# Mutants of a minibinder against a galectin

The target was a galectin from Microcaecilia unicolor.

Target sequence: MATDSRISVDHRLNGILIPHSIVTILGKIKPDPDRLGIDFRKDNRNICFHFDVRFKGSKKIVCNNLKDDVYGIEEIKSDISPFSPGKTFKIDIECMEDCFKVSVDDNYLLTFNARMKPLKDINHINIWGDIEFSGCLITLK

Starting minibinder: LSDKLLFVEGDLDPTEEEILEILREEGVILDPSVTVSDLDIEESPNKGDNYKEYIVILPNGEKVYLTIFKRQ

A model of the two together, with the target as the first chain:
Amino acid sequence: MATDSRISVDHRLNGILIPHSIVTILGKIKPDPDRLGIDFRKDNRNICFHFDVRFKGSKKIVCNNLKDDVYGIEEIKSDISPFSPGKTFKIDIECMEDCFKVSVDDNYLLTFNARMKPLKDINHINIWGDIEFSGCLITLK
Amino acid sequence: LSDKLLFVEGDLDPTEEEILEILREEGVILDPSVTVSDLDIEESPNKGDNYKEYIVILPNGEKVYLTIFKRQ
Repeated sequence: MATDSRISVDHRLNGILIPHSIVTILGKIKPDPDRLGIDFRKDNRNICFHFDVRFKGSKKIVCNNLKDDVYGIEEIKSDISPFSPGKTFKIDIECMEDCFKVSVDDNYLLTFNARMKPLKDINHINIWGDIEFSGCLITLK
Repeated sequence: LSDKLLFVEGDLDPTEEEILEILREEGVILDPSVTVSDLDIEESPNKGDNYKEYIVILPNGEKVYLTIFKRQ
């Protein structure tokens, strides 16, 4: 891994997500990060849930969808305090047909209402950014 | 019971003890008394040059599909 490399890992799901599935992501934020992202992706042009933590500039969490390469309306949370440079993190995302509920280190963070359904159309999870990836646990049911 | 899928980066040829340790580190196994003899571990035919999958049956009967990706 290069000293300034941004990681990108992609796990194929093949439509296994069912309501109440929990996606748990474990990792460590690099000391001088720019971004941390998680994409629940249908295909190369379509993201059902884009979760984007921005550490530089106007520090914020941006949630959105991508439909046929066009981003929808951004939903912004202006407080990134659960995410600290150099710290380990646990992100839990509970997946429902109508929404995604995000918790960090066992504390509720936000809910993103689903714009693109059904849940089973999500075929990939892409985890990317200025992190050291540890693991991704998917609990079905 | 619920099935679990676990994706990690690591060496593709772990020992059973290393698999147990991965499961502990990732929060799948919390009971410190569990040993490798309590697990049923099989390598899955689902594999490639940069990944391998193991199917682990936990003491409670839960299945964990552990996919290890080669660190790059």

All structures and outcomes described here are model predictions, and none was measured experimentally.

## D3W and F7W

What D3W and F7W did to predicted binding was leave it about as it was. Binder Trp3 kept the loop's backbone hydrogen bond with target Leu140 and added packing against it. In the binder's first strand, Trp7 met target His11, Cys136 and Ile138, as Phe7 had. The starting design was retained.

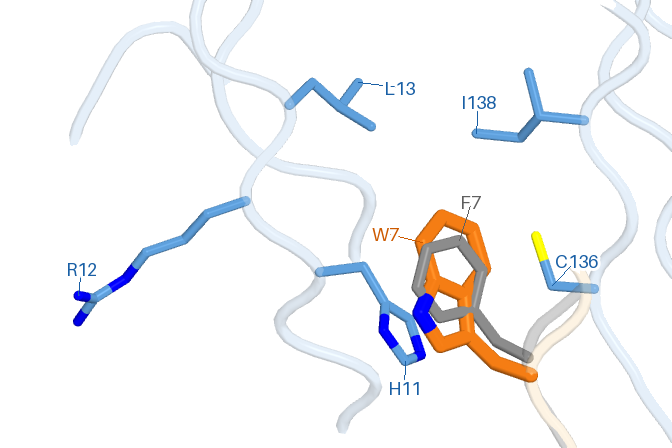
F7W beside target His11, Cys136 and Ile138, with the old side chain gray, the new one orange and target residues blue. Throughout, dashed lines are the polar contacts of just the one model drawn; the text counts only contacts that most of the models share.

## L6E

Mutant L6E showed greatly diminished predicted binding. Binder Leu6, in the first strand, had rested against target Leu137, whereas the mutant could not be placed reliably. A charged carboxylate probably suited this hydrophobic neighbor poorly. Leu6 was kept.

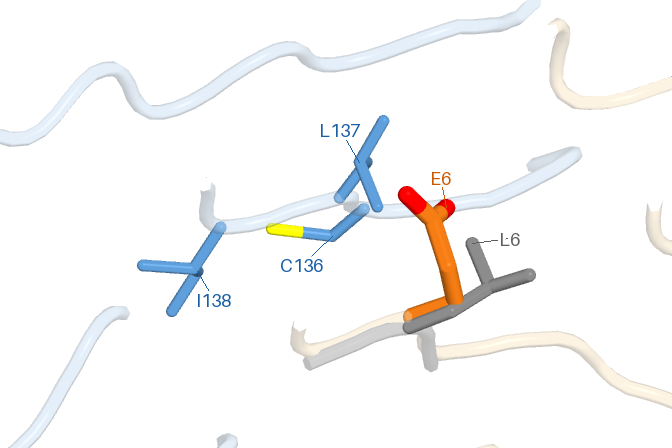
L6E laid onto the earlier design's pose, near target Cys136, Leu137 and Ile138.

## L5V and E26D

For this binder, L5V with E26D hindered modelled binding. Binder Leu5, in the first strand, had contacted target Ile16 and Leu140, while Glu26, in the first helix, had touched target Leu26 and hydrogen-bonded to Ser134. The shorter side chains may have lacked reach, but the mutant's pose was uncertain and their effects were inseparable. Both were dropped.

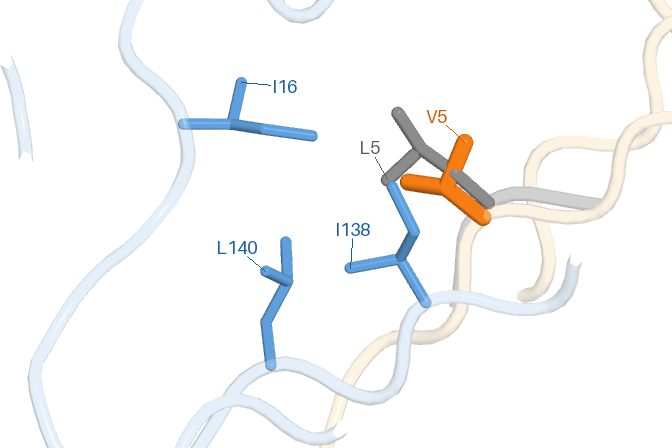
L5V near target Ile16, Ile138 and Leu140.

## L6N and F7M

For the binder carrying L6N and F7M, predicted association was strongly disfavored relative to the starting design. No dependable pose emerged. The pair put a polar amide where binder Leu6 had met target Leu137 and removed the ring lying against target His11, Cys136 and Ile138. Either could have been costly, and neither was kept.

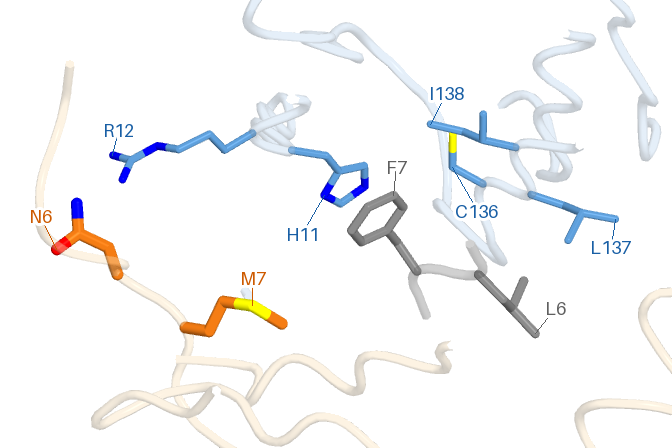
L6N and F7M laid onto the earlier design's pose, near target His11, Cys136, Leu137 and Ile138.

## L5I

Here L5I raised predicted binding greatly. Binder Ile5 kept the contact with target Ile16 and the backbone hydrogen bond with Ile138 but lost Leu140. Elsewhere, binder Phe69 gained contacts with target Val9 and Phe133. Isoleucine's different shape may have let the binder settle more favorably. This mutant became the best design so far.

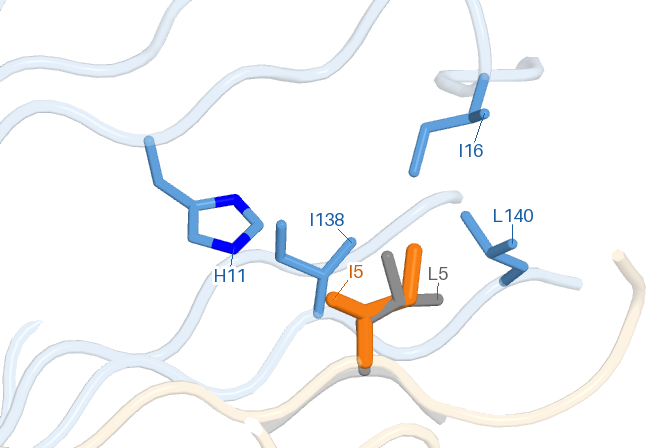
L5I among target His11, Ile16, Ile138 and Leu140.

## L6F

What L6F did to computed binding was weaken it severely. The mutant had no reliable pose, leaving the contact with target Leu137 in doubt. Since phenylalanine is also hydrophobic, binder position 6 apparently depended on size or shape as well. Leu6 stayed.

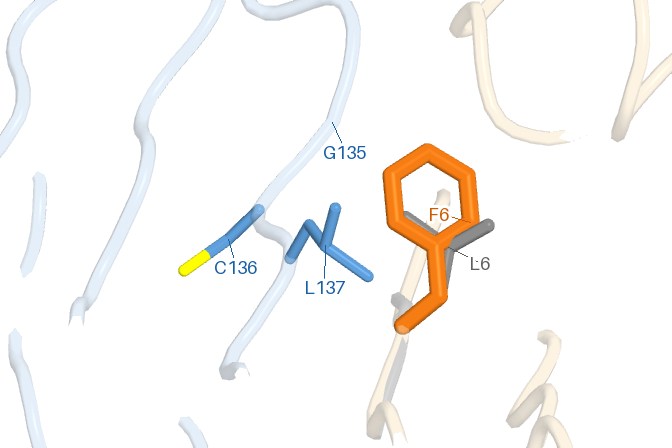
L6F beside target Gly135, Cys136 and Leu137.

## L1M

Mutant L1M showed diminished predicted binding. Binder Leu1, in the terminal loop, had only grazed target Leu140, and Met1 made no lasting contact. So small a change did not readily explain the outcome. The mutation was discarded.

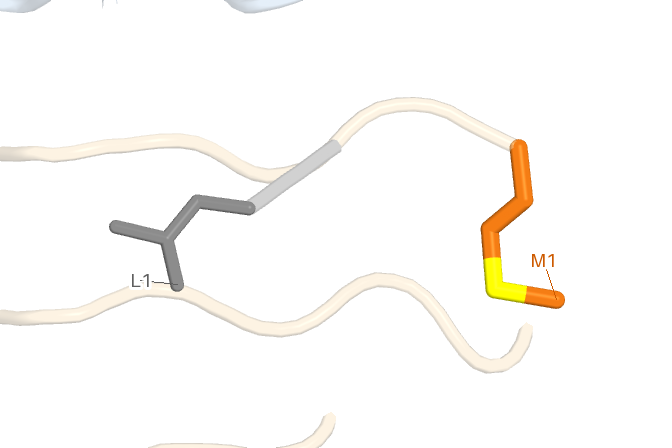
L1M with the old binder laid onto the new pose and no target residue close enough to draw.

## F7M

For this binder, F7M alone greatly hindered predicted binding. Binder Phe7 had lain against target His11 and Cys136, sharing a backbone hydrogen bond with the latter, but the mutant's placement was uncertain. Flexible methionine was probably a poor substitute for a flat, rigid ring. Phe7 remained.

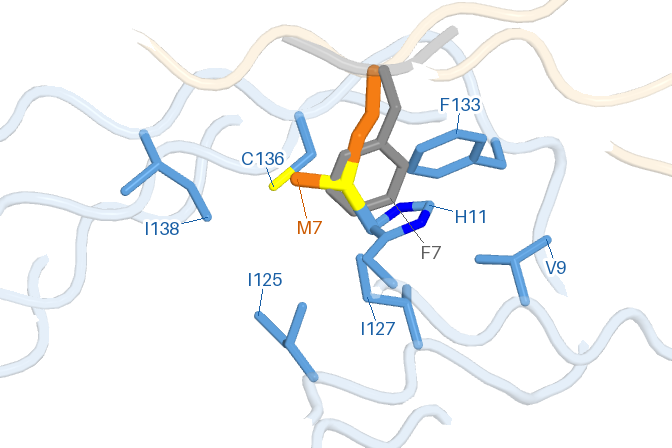
F7M among target Val9, His11, Phe133 and Cys136.

## K4L

For the binder carrying K4L, modelled association was strongly disfavored relative to the best design so far. Binder Lys4, in the first strand, had touched target Leu137 and Thr139. Leu4 reached only Thr139, and binder Val28 also lost target Leu137. Lysine's long, unbranched chain may have covered this surface better, and it was retained.

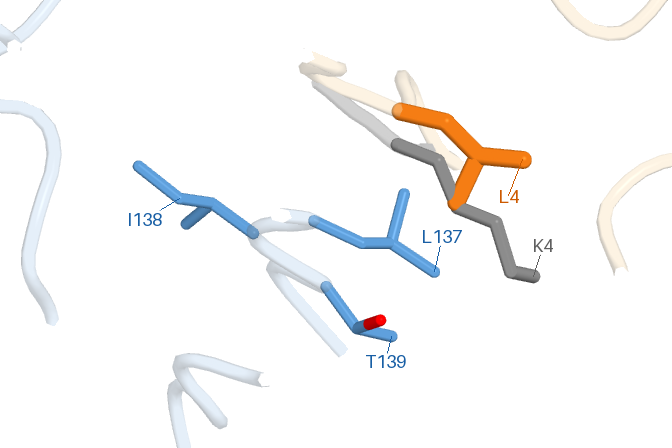
K4L beside target Leu137, Ile138 and Thr139.

## F69Y

Here F69Y raised predicted binding. Binder Phe69, in the fourth strand, had contacted target Val9 and Phe133. Tyr69 kept the Val9 contact and hydrogen-bonded to target His11 and the Asp10 backbone, suggesting that its hydroxyl was responsible. Binder Glu9 also gained packing with target Val9 and Phe133, and binder Ser2 a hydrogen bond to the target Leu140 backbone. F69Y was carried forward with L5I.

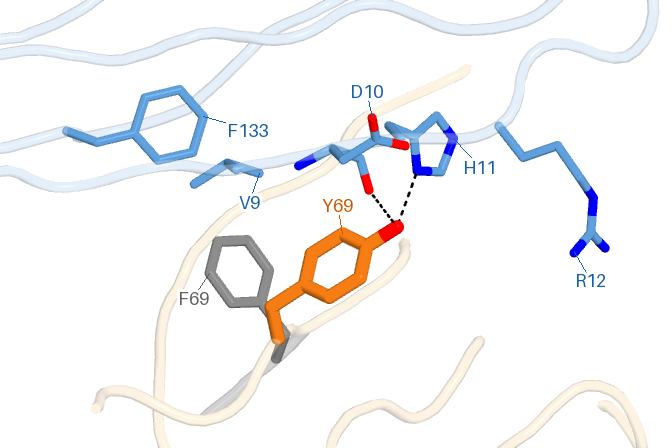
F69Y near target Val9, Asp10, His11 and Phe133.

## L6V and Y69I

What L6V and Y69I did to predicted binding was weaken it sharply. Binder Val6 only brushed target Cys136 and Leu137, while Ile69 scarcely reached target Val9 and lacked tyrosine's hydrogen bonds. Either smaller side chain could have accounted for the loss. Neither was adopted.

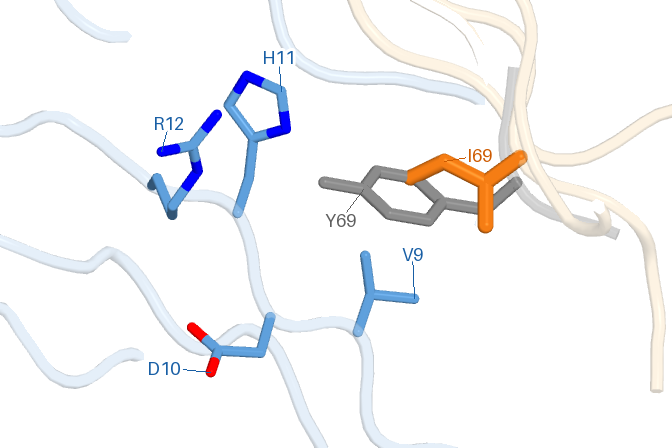
Y69I near target Val9, Asp10, His11 and Arg12.

## E9I and E26N

The mutant with E9I and E26N showed enhanced predicted binding. In the binder's first strand, Ile9 met target Val9 and Phe133 as Glu9 had, but without bringing a charge to these hydrophobic residues. Binder Glu26 had hydrogen-bonded to target Ser134 and the Gly135 backbone; Asn26 bonded to the backbone of both and touched target Leu26. Either change may have helped, and both entered the best design so far.

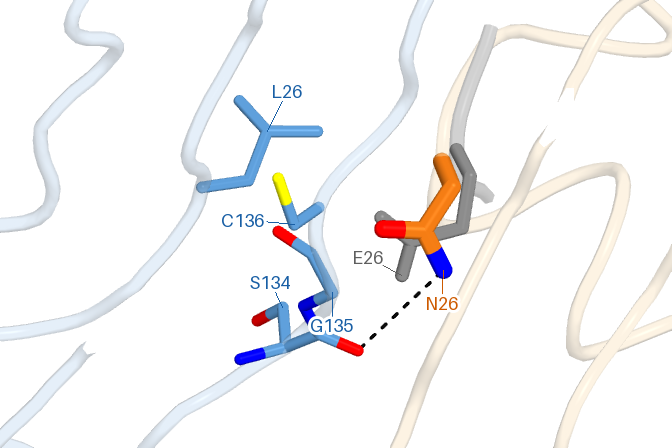
E26N near target Leu26, Ser134 and Gly135.

## F7Q

For this binder, F7Q severely hindered modelled binding. Binder Phe7 by then lay among target Val9, His11, Ile125, Ile127, Phe133 and Cys136. Gln7 kept the backbone bond with Cys136, but its side chain engaged only His11, and several binder contacts elsewhere were lost. A new hydrogen bond to His11 apparently could not replace the hydrophobic packing. Phe7 was kept.

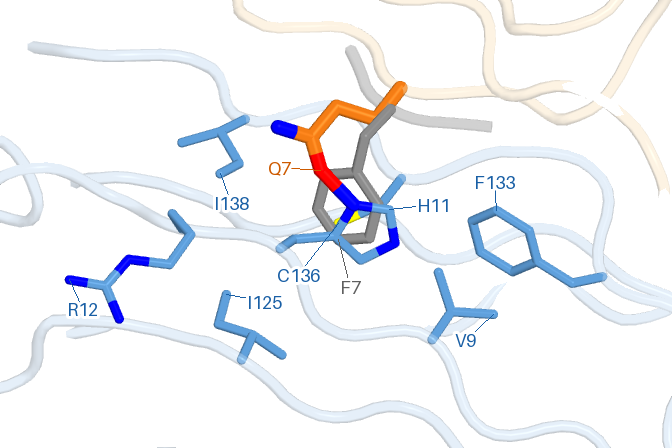
F7Q among target Val9, His11, Ile125, Phe133 and Cys136.

## I5F

For the binder carrying I5F, predicted association was on par with the best design so far. Binder Phe5 kept the contacts with target Ile16 and Ile138 and added Leu140, while binder Tyr69 lost its hydrogen bond to target Asp10. Gains and losses may have cancelled. Ile5 remained.

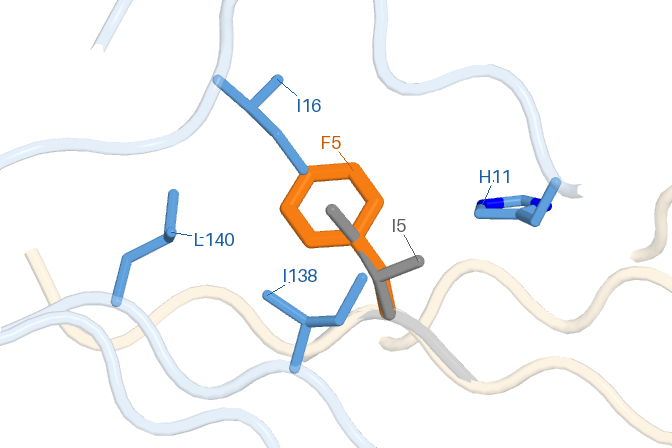
I5F beside target Ile16, Ile138 and Leu140.

## L30E and N46D

Here L30E and N46D kept computed binding steady. Both positions lay in binder loops without persistent target contact before or after mutation, which probably explained why the added charges were tolerated. Neither was carried forward.

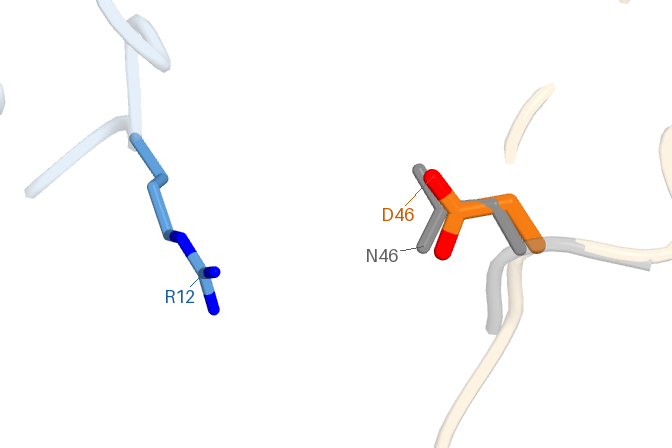
N46D with target Arg12.

## S2N and F7W

What S2N and F7W did to predicted binding was weaken it greatly. Binder Asn2 rested on target Leu140, which Ser2 had only skimmed from its loop. Binder Trp7 gained target Ile138 but lost Val9 and Ile127, and binder Tyr69 also lost Val9. The larger ring, tolerated earlier alongside D3W, may have fitted this altered interface poorly, although S2N could not be excluded as the cause. Both were dropped.

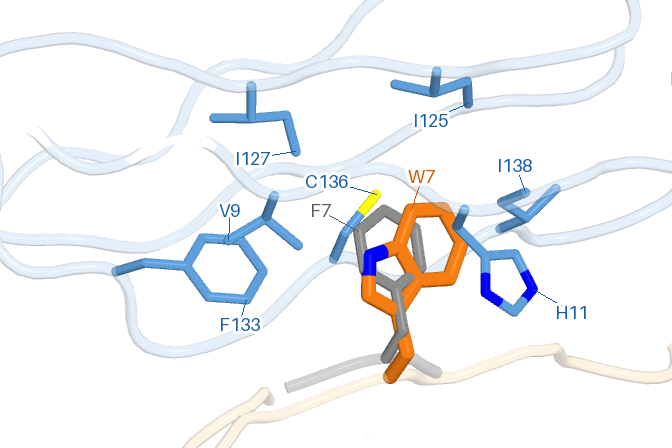
F7W among target Val9, His11, Ile127, Phe133 and Ile138.

## I9L

Mutant I9L showed essentially preserved predicted binding. Binder Leu9 contacted target Val9 and Phe133 just as Ile9 had, suggesting that branching mattered little there. Ile9 was retained.

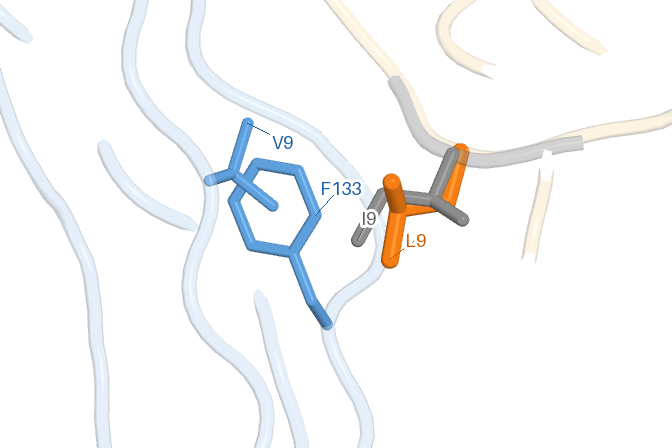
I9L beside target Val9 and Phe133.

## The final design and what the predictions favored

The best design overall carried L5I, E9I, E26N and F69Y. Its predicted binding ranked far above that of the start, and its interface was modelled with confidence.

Final sequence: LSDKILFVIGDLDPTEEEILEILRENGVILDPSVTVSDLDIEESPNKGDNYKEYIVILPNGEKVYLTIYKRQ

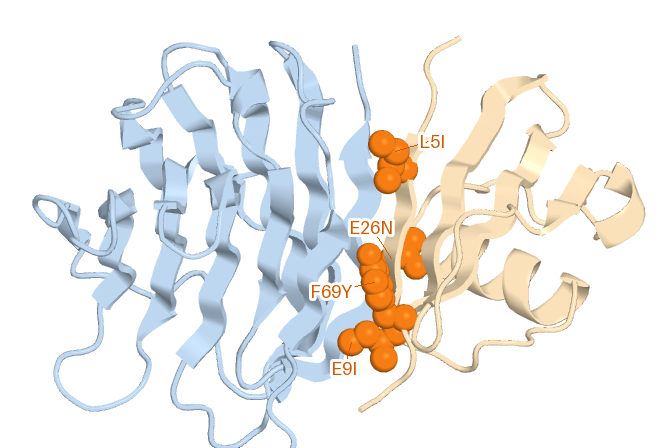
The final complex, with the target pale blue, the binder pale orange and side chains that differ from the start as orange spheres.

The predictions favored a binder strand whose backbone paired with target Ile138 and Cys136 through positions 5 and 7. Along that strand, they favored Lys4 and Leu6 against target Leu137, isoleucine or phenylalanine at position 5 against target Ile16, and Phe7 in the largely hydrophobic patch around target Phe133. Isoleucine and leucine served about equally at position 9.

Beyond the strand, they favored binder Tyr69, which hydrogen-bonded to target Asp10 and His11. Binder Asn26, bonded to the backbone of target Ser134 and Gly135, was favored together with Ile9, though never tested alone.

The clearest changes to avoid in the binder were glutamate or phenylalanine at position 6, methionine or glutamine at position 7, and leucine at position 4. Methionine at position 1 carried a smaller predicted cost, and tryptophan at position 7 brought no gain in either pairing.